The target was the Tol-pal system-associated acyl-CoA thioesterase from Pseudomonadota.

Target sequence: MTHKHQVDYRVYYEDTDAGGIVYHANYLRFAERARTEWLRDLGFNQSDLRKQNVLFVVRHITVDYKKPAMLDDVLNVVTTLDKIAGSSMVLTQNVMKNDEVAAHLSVAIVCINLEWKPVRIPDSIRKKLDK

Starting minibinder sequence: MELRIVRIRLEDGKFELEIDARGMGESLRRVVLSLVEYALSRYVKKGEKAKLKIKIKSKNLKEEDLEEIKKSLKRRFSGYDLDIKVEKS

The two are predicted to dock like this:
């Protein structure tokens, strides 16, 4: 079963540049928030995970910017798990404007401890992702 | 779209940013600064040394443009210990 998560974000003035479009870096911020909500919906908040010596950090992101988003757009961020390994996972995140992809992201994430050493993704999390 | 593809890699104290842009729009420098700011604020601890390698693909990119981007990065992020390299791809 493919895990899929969706969340909506309205574009506000703070998200847009002087040209009236969403800052390119803001798509990364929307995607990051979506990953946070994805974990939360699975039952895991990152502050509790940190207390358990578990962090998720990005190792690699590719963003393909396809169409600009503007003030008052509602962007639907769709997150899909592509691959999970011992200490890493790869996600696809599409930032949707209506039925069109505004930005396509590929995100490689590594599970680490507070000493910044790779660690195995906790079985409690892995078990939720295997469904 | 002026900016097509951005690739960010964060590993072993290296921060690499690759940008494929269709043109040298007036905002390219601001986009680069914004992406670097985002990545540094999330993935580089204060006081850590980091290599920042930026590769830009654009048809109208001049050496003067690369140098101006490098100067802007040094000025804007002077609080970090960065080894900055900006080059055409």
């Amino acid at each position: 079963m493919t895990h899929k998560h969706q969340v909506d974000y309205r574009v506000y003035y703070e998200d847009t540049d002087a040209g009236g479009i969403v800052y390119h870096a803001n798509y990364l911020r929307f995607a990051e928030r979506a990953r946070t909500e994805w974990l939360r919906d699975l039952g895991f908040n990152q502050s509790d995970l940190r207390k358990q010596n578990v962090l998720f950090v990005v190792r690699h992101i590719t963003v393909d910017y396809k169409k600009p988003a503007m003030l008052d757009d509602v962007l639907n961020v769709v997150t899909t798990l592509d691959k999970i390994a011992g200490s890493s996972m790869v996600l696809t995140q599409n930032v949707m404007k209506n039925d069109e992809v505004a930005a396509h992201l590929s995100v490689a994430i590594v599970c680490i401890n507070l000493e910044w050493k790779p660690v195995r993704i906790p079985d409690s999390i892995r078990k939720k992702l295997d469904k | 779209m002026e900016l097509r593809i951005v690739r960010i890699r964060l590993e072993d104290g290296k921060f690499e940013l690759e940008i494929d842009a269709r043109g040298m729009g007036e905002s390219l420098r601001r986009v680069v600064l914004s992406l670097v700011e985002y990545a540094l604020s999330r993935y580089v601890k204060k006081g850590e040394k980091a290599k920042l390698k930026i590769k830009i693909k654009s048809k109208n990119l001049k050496e003067e443009d690369l140098e101006e981007i490098k100067k802007s990065l040094k000025r804007r992020f002077s609080g970090y210990d960065l080894d900055i390299k900006v080059e055409k791809s």

All structures and binding effects described here were computed, and none was measured.

## Step 1: Asp12Pro + Ser34Asn

The predicted effect of Asp12Pro + Ser34Asn was improved target engagement. In the binder's first helix, Ser34 had only grazed target Ala25. The longer Asn34 lay against target Tyr23 and Ala25 and hydrogen-bonded to the backbone of His24 and Ala25. Loop residue Asp12 had lacked a steady partner, whereas Pro12 rested on target Trp116. Either gain could have helped, and this variant became the parent sequence.

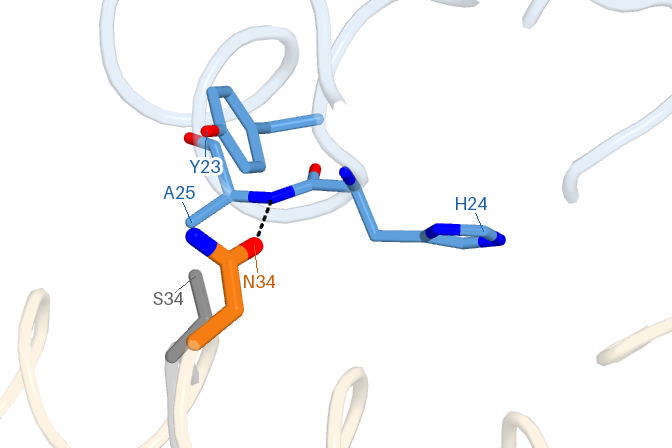
Ser34Asn beside target Tyr23, His24 and Ala25, with the old side chain gray, the new one orange and target residues blue. The close-ups each come from a single predicted structure, whose polar contacts are dashed; the description keeps to bonds found in a majority of the models.

## Step 2: Arg4Leu + Leu35Phe

The Arg4Leu + Leu35Phe variant showed essentially unchanged predicted binding. Position 4, in the binder's first strand, kept its backbone hydrogen bond to target Tyr65. In the helix, Phe35 extended leucine's contacts with target His24 and Ala25 to Leu28 and Tyr65, while binder Tyr38 lost touch with Ala25. The ring seemed to fit without a net benefit, and the parent sequence was kept.

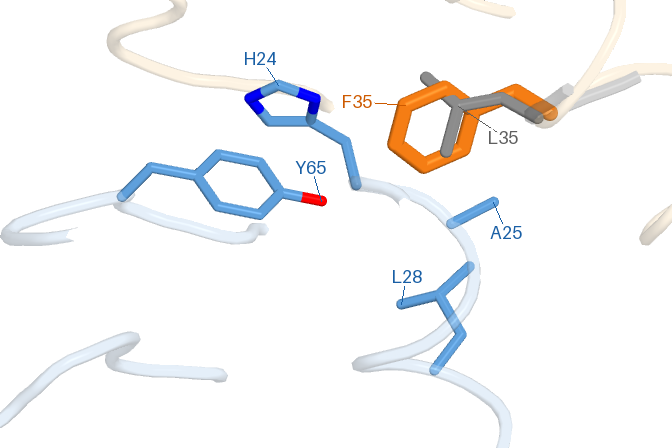
Leu35Phe among target His24, Ala25, Leu28 and Tyr65.

## Step 3: Arg4Lys + Val31Tyr

Applied to the parent sequence, Arg4Lys + Val31Tyr was predicted to disfavor binding. Lys4 preserved the backbone bond to target Tyr65, and helix residue Tyr31 met target His24 as valine had. However, binder Asn34 lost its hydrogen bond to target Ala25. The bulky tyrosine may have disturbed the helix's fit, though its effect was not separated from the lysine's. Neither was retained.

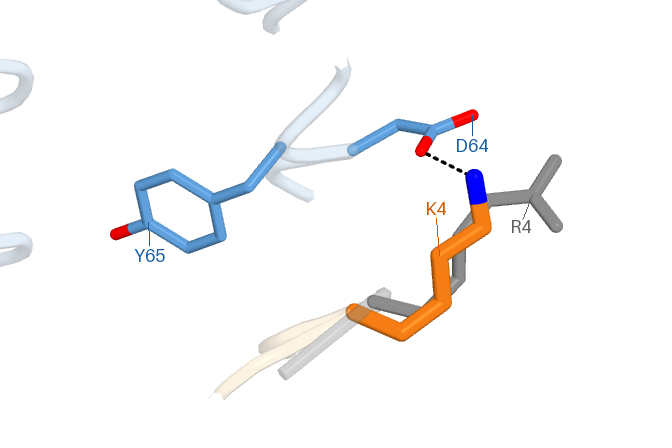
Arg4Lys near target Asp64 and Tyr65.

## Step 4: Arg4Met + Leu10Met

With Arg4Met + Leu10Met in place, the binder was predicted to bind about as before. Met4 added side-chain contact with target Tyr65, but binder Leu3 lost its contacts with target His24 and Tyr65. Farther along the strand, Met10 kept leucine's contact with target Val58 and backbone bond to Arg59, while giving up packing against Arg59. Gains and losses may have cancelled, and the parent sequence stayed.

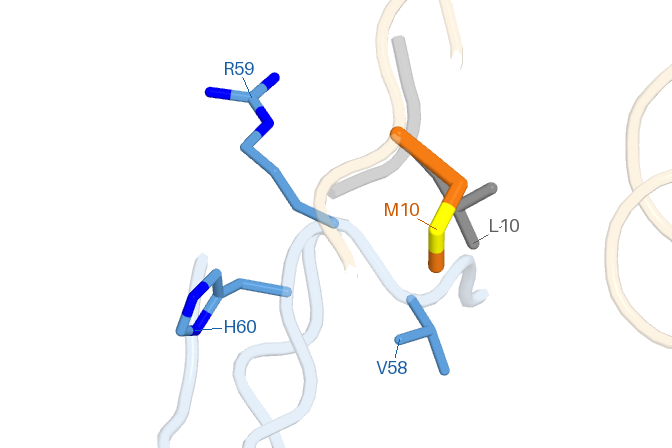
Leu10Met alongside target Val58, Arg59 and His60.

## Step 5: Leu3Arg + Arg9Leu

For Leu3Arg + Arg9Leu, modelled target engagement fell below that of the parent sequence. Leu3 had rested against the rings of target His24 and Tyr65. Arg3 exchanged these for a salt bridge with target Asp64, which also brought it near the like-charged Lys66. Leu9 contacted target His60 as arginine had. Lost packing and repulsion plausibly outweighed the salt bridge, and the pair was dropped.

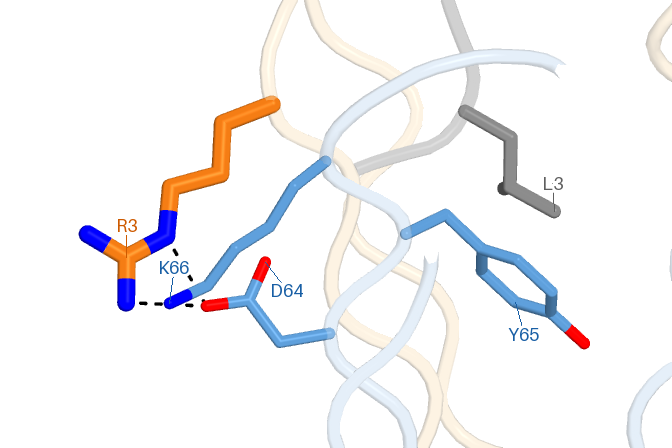
Leu3Arg near target Asp64, Tyr65 and Lys66, with the old binder laid onto the new pose.

## Step 6: Arg7Ser + Asn34Ala

The Arg7Ser + Asn34Ala variant showed reduced predicted binding. On the strand, Ser7 replaced arginine's contact with target Thr62 by a hydrogen bond to His60. Ala34, having no amide, lost the bonds to the backbone of target His24 and Ala25 and only skimmed Ala25. This was consistent with a useful role for Asn34, although the shorter Ser7 may also have cost something. Both were discarded.

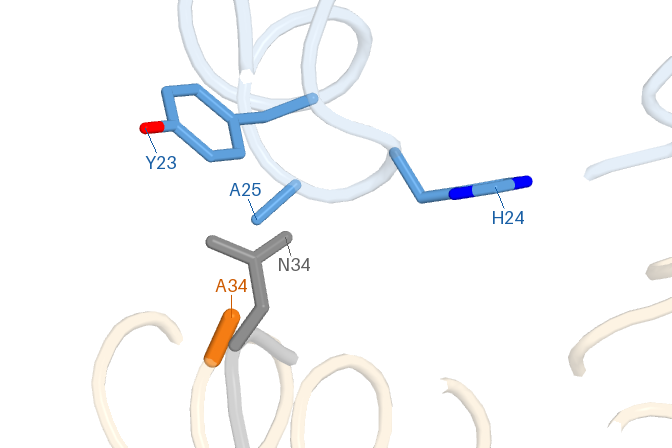
Asn34Ala beside target Tyr23, His24 and Ala25.

## Step 7: Leu10Met + Pro12Leu

Introducing Leu10Met + Pro12Leu disfavored binding in the prediction. Met10 kept its backbone bond to target Arg59 and touched Val58 and Ile61, while Leu12 took proline's place against target Trp116. These contacts did not explain the decline. Since Met10 had been tolerated in step 4, the loss of proline's rigidity in the loop was a possible cause. The parent sequence was kept.

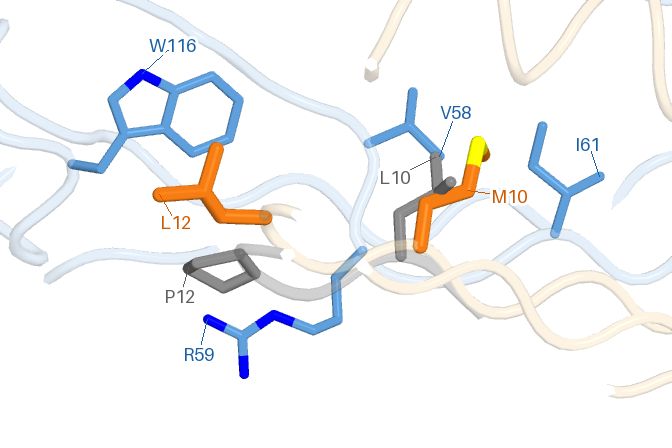
Leu10Met + Pro12Leu with target Val58, Arg59, Ile61 and Trp116.

## Step 8: Arg4Asp + Ile5Lys

Once Arg4Asp + Ile5Lys was introduced, the binder was predicted to bind more tightly. Asp4 kept the backbone bond to target Tyr65, added packing against His24 and Tyr65, and hydrogen-bonded to His24, a suitable partner for a carboxylate. Ile5 had only brushed the target strand, whereas Lys5 lay against Asp64, where a positive charge may be welcome.

Binder Arg7 also gained a hydrogen bond to target His60. Against these gains, binder Asn34 lost its bond to target Ala25, and binder Glu26 approached the like-charged target Asp17. The pair was carried forward together as the new parent sequence.

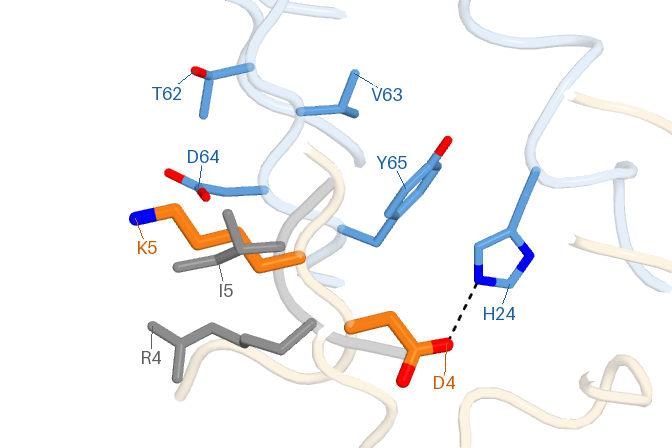
Arg4Asp + Ile5Lys with target His24, Thr62, Val63, Asp64 and Tyr65.

## Step 9: Glu2Asp + Lys5Ile

The computed effect of Glu2Asp + Lys5Ile was weaker target engagement. Neither acid at loop position 2 had a steady target contact. Restoring Ile5 gave up the close contact with target Asp64, and binder Asp4 and Arg7 lost packing against target His24 and His60, respectively. Although binder Asn34 regained contacts, the result suggested that Lys5 had contributed in step 8. The parent sequence was retained.

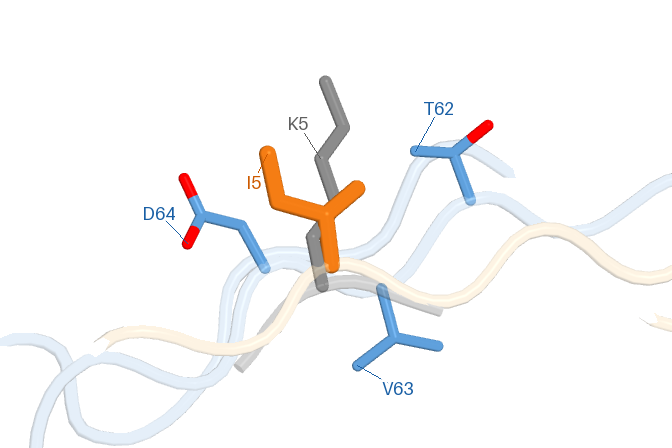
Lys5Ile opposite target Thr62, Val63 and Asp64.

## Step 10: Arg7Pro + Pro12Gly

The Arg7Pro + Pro12Gly variant showed greatly reduced predicted binding and could not be placed reliably on the target. Arg7 had engaged target His60 from the middle of the binder's paired strand, where proline, with its constrained backbone and missing amide hydrogen, could disrupt the sheet. Pro12 no longer had a steady target contact, but glycine may have loosened its loop. Both were rejected.

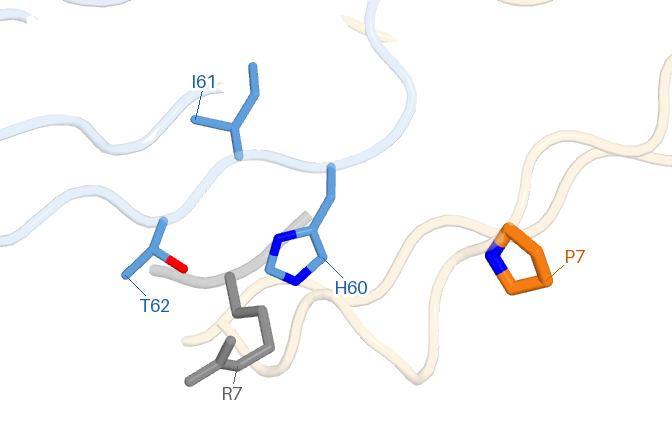
Arg7Pro near target His60, Ile61 and Thr62, with the variant laid onto the earlier design's pose.

## Step 11: Arg9Tyr + Lys51Leu

Applied to the parent sequence, Arg9Tyr + Lys51Leu was about neutral for predicted binding. Tyr9 lay against target His60 as arginine had, while binder Arg7 lost its hydrogen bond to that histidine, apparently at little cost. Position 51, in the binder's third strand, had no steady target contact as lysine or leucine. Neither substitution was carried forward.

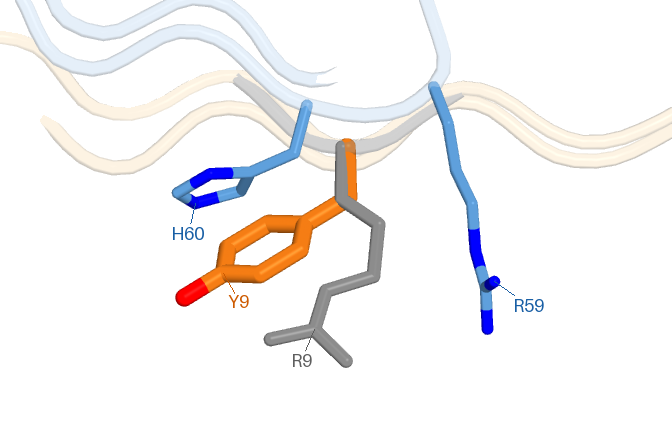
Arg9Tyr beside target Arg59 and His60.

## Step 12: Arg7Lys + Val31Met

Carrying Arg7Lys + Val31Met, the binder was expected to bind much as before. Lys7 gave up arginine's hydrogen bond and packing with target His60 and settled against Thr62, again suggesting that this bond was dispensable. Met31 maintained valine's contact with target His24, so a longer, flexible side chain appeared to fit there. The parent sequence stayed.

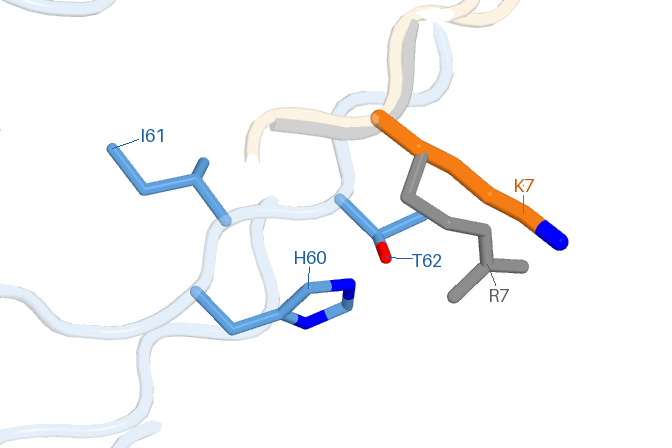
Arg7Lys opposite target His60, Ile61 and Thr62.

## Step 13: Arg9Lys + Leu35Phe

With Arg9Lys + Leu35Phe, predicted target engagement was comparable to that of the parent sequence. Lys9 preserved the contact with target His60, and Phe35 added target His24 to leucine's partners, Ala25 and Leu28. Binder Leu3 also engaged that histidine, but binder Asp4 lost its hold on it. As in step 2, phenylalanine seemed to redistribute contacts, and the pair was not kept.

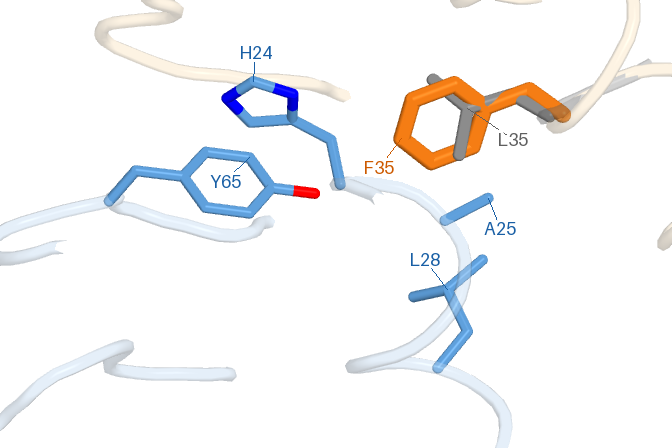
Leu35Phe with target His24, Ala25, Leu28 and Tyr65.

## Step 14: Glu2Tyr + Leu10Phe

The Glu2Tyr + Leu10Phe variant showed little change in modelled binding. Unlike glutamate, Tyr2 reached the target, lying against Ile21 and His24 and forming a backbone hydrogen bond to His24. Binder Asp4 lost its own contacts with His24, perhaps offsetting that gain. Phe10 reproduced leucine's interactions with target Val58 and Arg59. The parent sequence was retained.

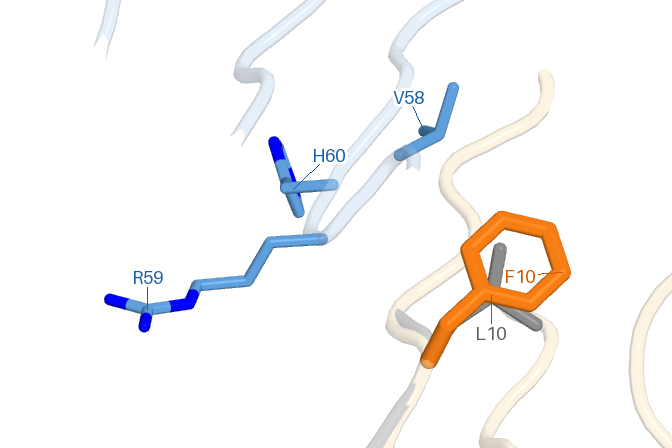
Leu10Phe alongside target Val58, Arg59 and His60.

## Step 15: Tyr38Asp + Tyr43Phe

Applied to the parent sequence, Tyr38Asp + Tyr43Phe was predicted to disfavor binding strongly. Tyr38 had lain across Leu28 and Arg29 of the target helix and hydrogen-bonded to Glu32. Asp38 offered only a salt bridge with Arg29. Phe43, lacking the hydroxyl, lost tyrosine's bond to the backbone of target Val58 and its packing against Val57, and merely grazed Trp116. Either loss in the binder's helix could have dominated, and both substitutions were dropped.

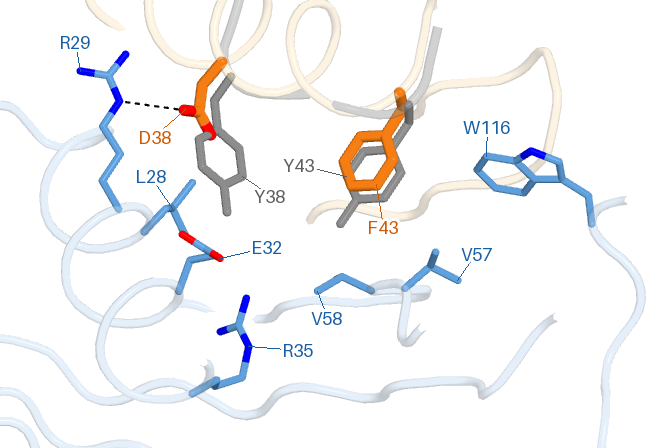
Tyr38Asp + Tyr43Phe with target Leu28, Arg29, Glu32, Arg35, Val57, Val58 and Trp116.

## Step 16: Lys5Glu + Ile8Thr

With Lys5Glu + Ile8Thr in place, predicted binding was far weaker, and no dependable bound arrangement emerged. Glu5 put a negative charge where lysine had met target Asp64, which could cause repulsion. Ile8 had been backbone-bonded to target Ile61. Threonine could in principle keep that bond, but its smaller, polar side chain may have supported the strand less well. Neither was retained.

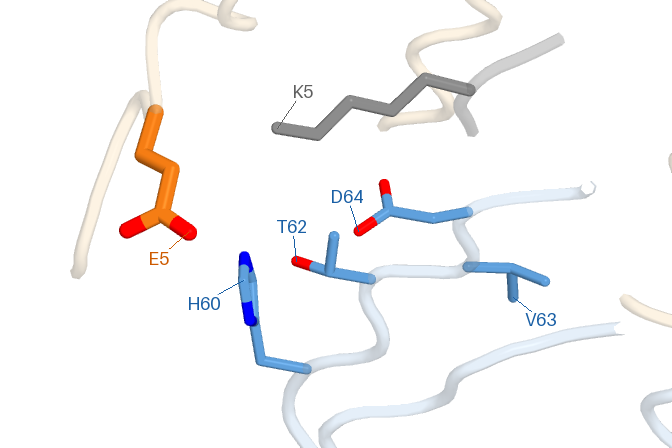
Lys5Glu near target His60, Thr62, Val63 and Asp64, with the variant laid onto the earlier design's pose.

## Step 17: Leu3Met + Val31Ile

The predicted effect of Leu3Met + Val31Ile on target engagement was roughly neutral. Leu3 had only skimmed target Tyr65 and Lys66, whereas Met3 formed a backbone hydrogen bond with Tyr65. Ile31 kept valine's contact with target His24. Binder Asn34 took over contacts with target Tyr23 and the His24 backbone from binder Glu26, an apparently even exchange. The parent sequence stayed.

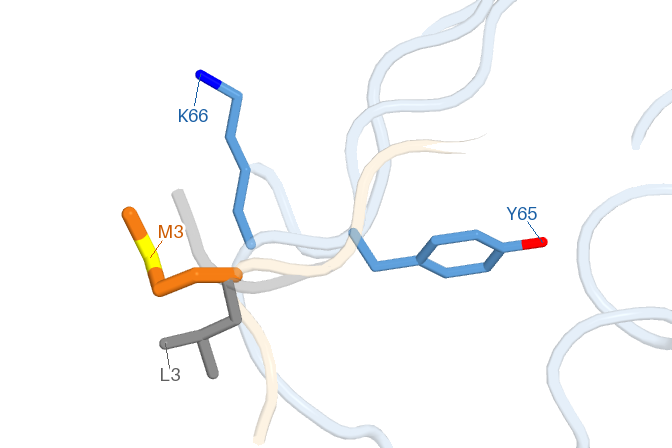
Leu3Met beside target Tyr65 and Lys66.

## What the predictions favor

The best design came from step 8 and carried Arg4Asp + Ile5Lys + Asp12Pro + Ser34Asn. It was predicted to bind far better than the starting design, with a confidently modelled interface.

Final sequence: MELDKVRIRLEPGKFELEIDARGMGESLRRVVLNLVEYALSRYVKKGEKAKLKIKIKSKNLKEEDLEEIKKSLKRRFSGYDLDIKVEKS

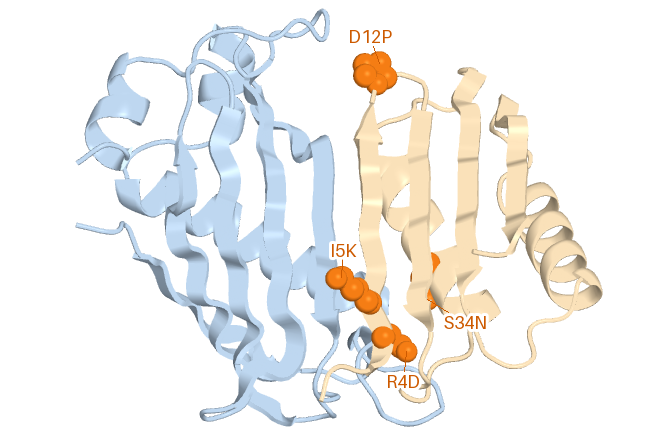
The final complex, with the target pale blue, the binder pale orange and side chains that differ from the start as orange spheres.

The predictions favored a binder strand paired with the target's, with backbone bonds from binder positions 4, 6, 8 and 10 to target Tyr65, Val63, Ile61 and Arg59. The preferred side chains were aspartate at 4 for target His24 and lysine at 5 for target Asp64. Position 7 accepted arginine or lysine, position 9 those or tyrosine, and position 10 leucine, methionine or phenylalanine.

On the binder's helix, the predictions favored keeping Tyr38 and Tyr43, which combined ring packing with hydrogen bonds to target Glu32 and the Val58 backbone, respectively. Arg42 added a salt bridge to target Glu32. Aliphatic residues suited position 31 against target His24, and leucine or phenylalanine suited 35 against target Ala25 and Leu28. Pro12 and Asn34 had arrived with a predicted gain, though neither held a steady contact in the final model.

The clearest things to avoid, each inferred from paired substitutions, were proline within the binding strand, an acid facing target Asp64, a polar residue at binder position 8, and loss of the helix tyrosines.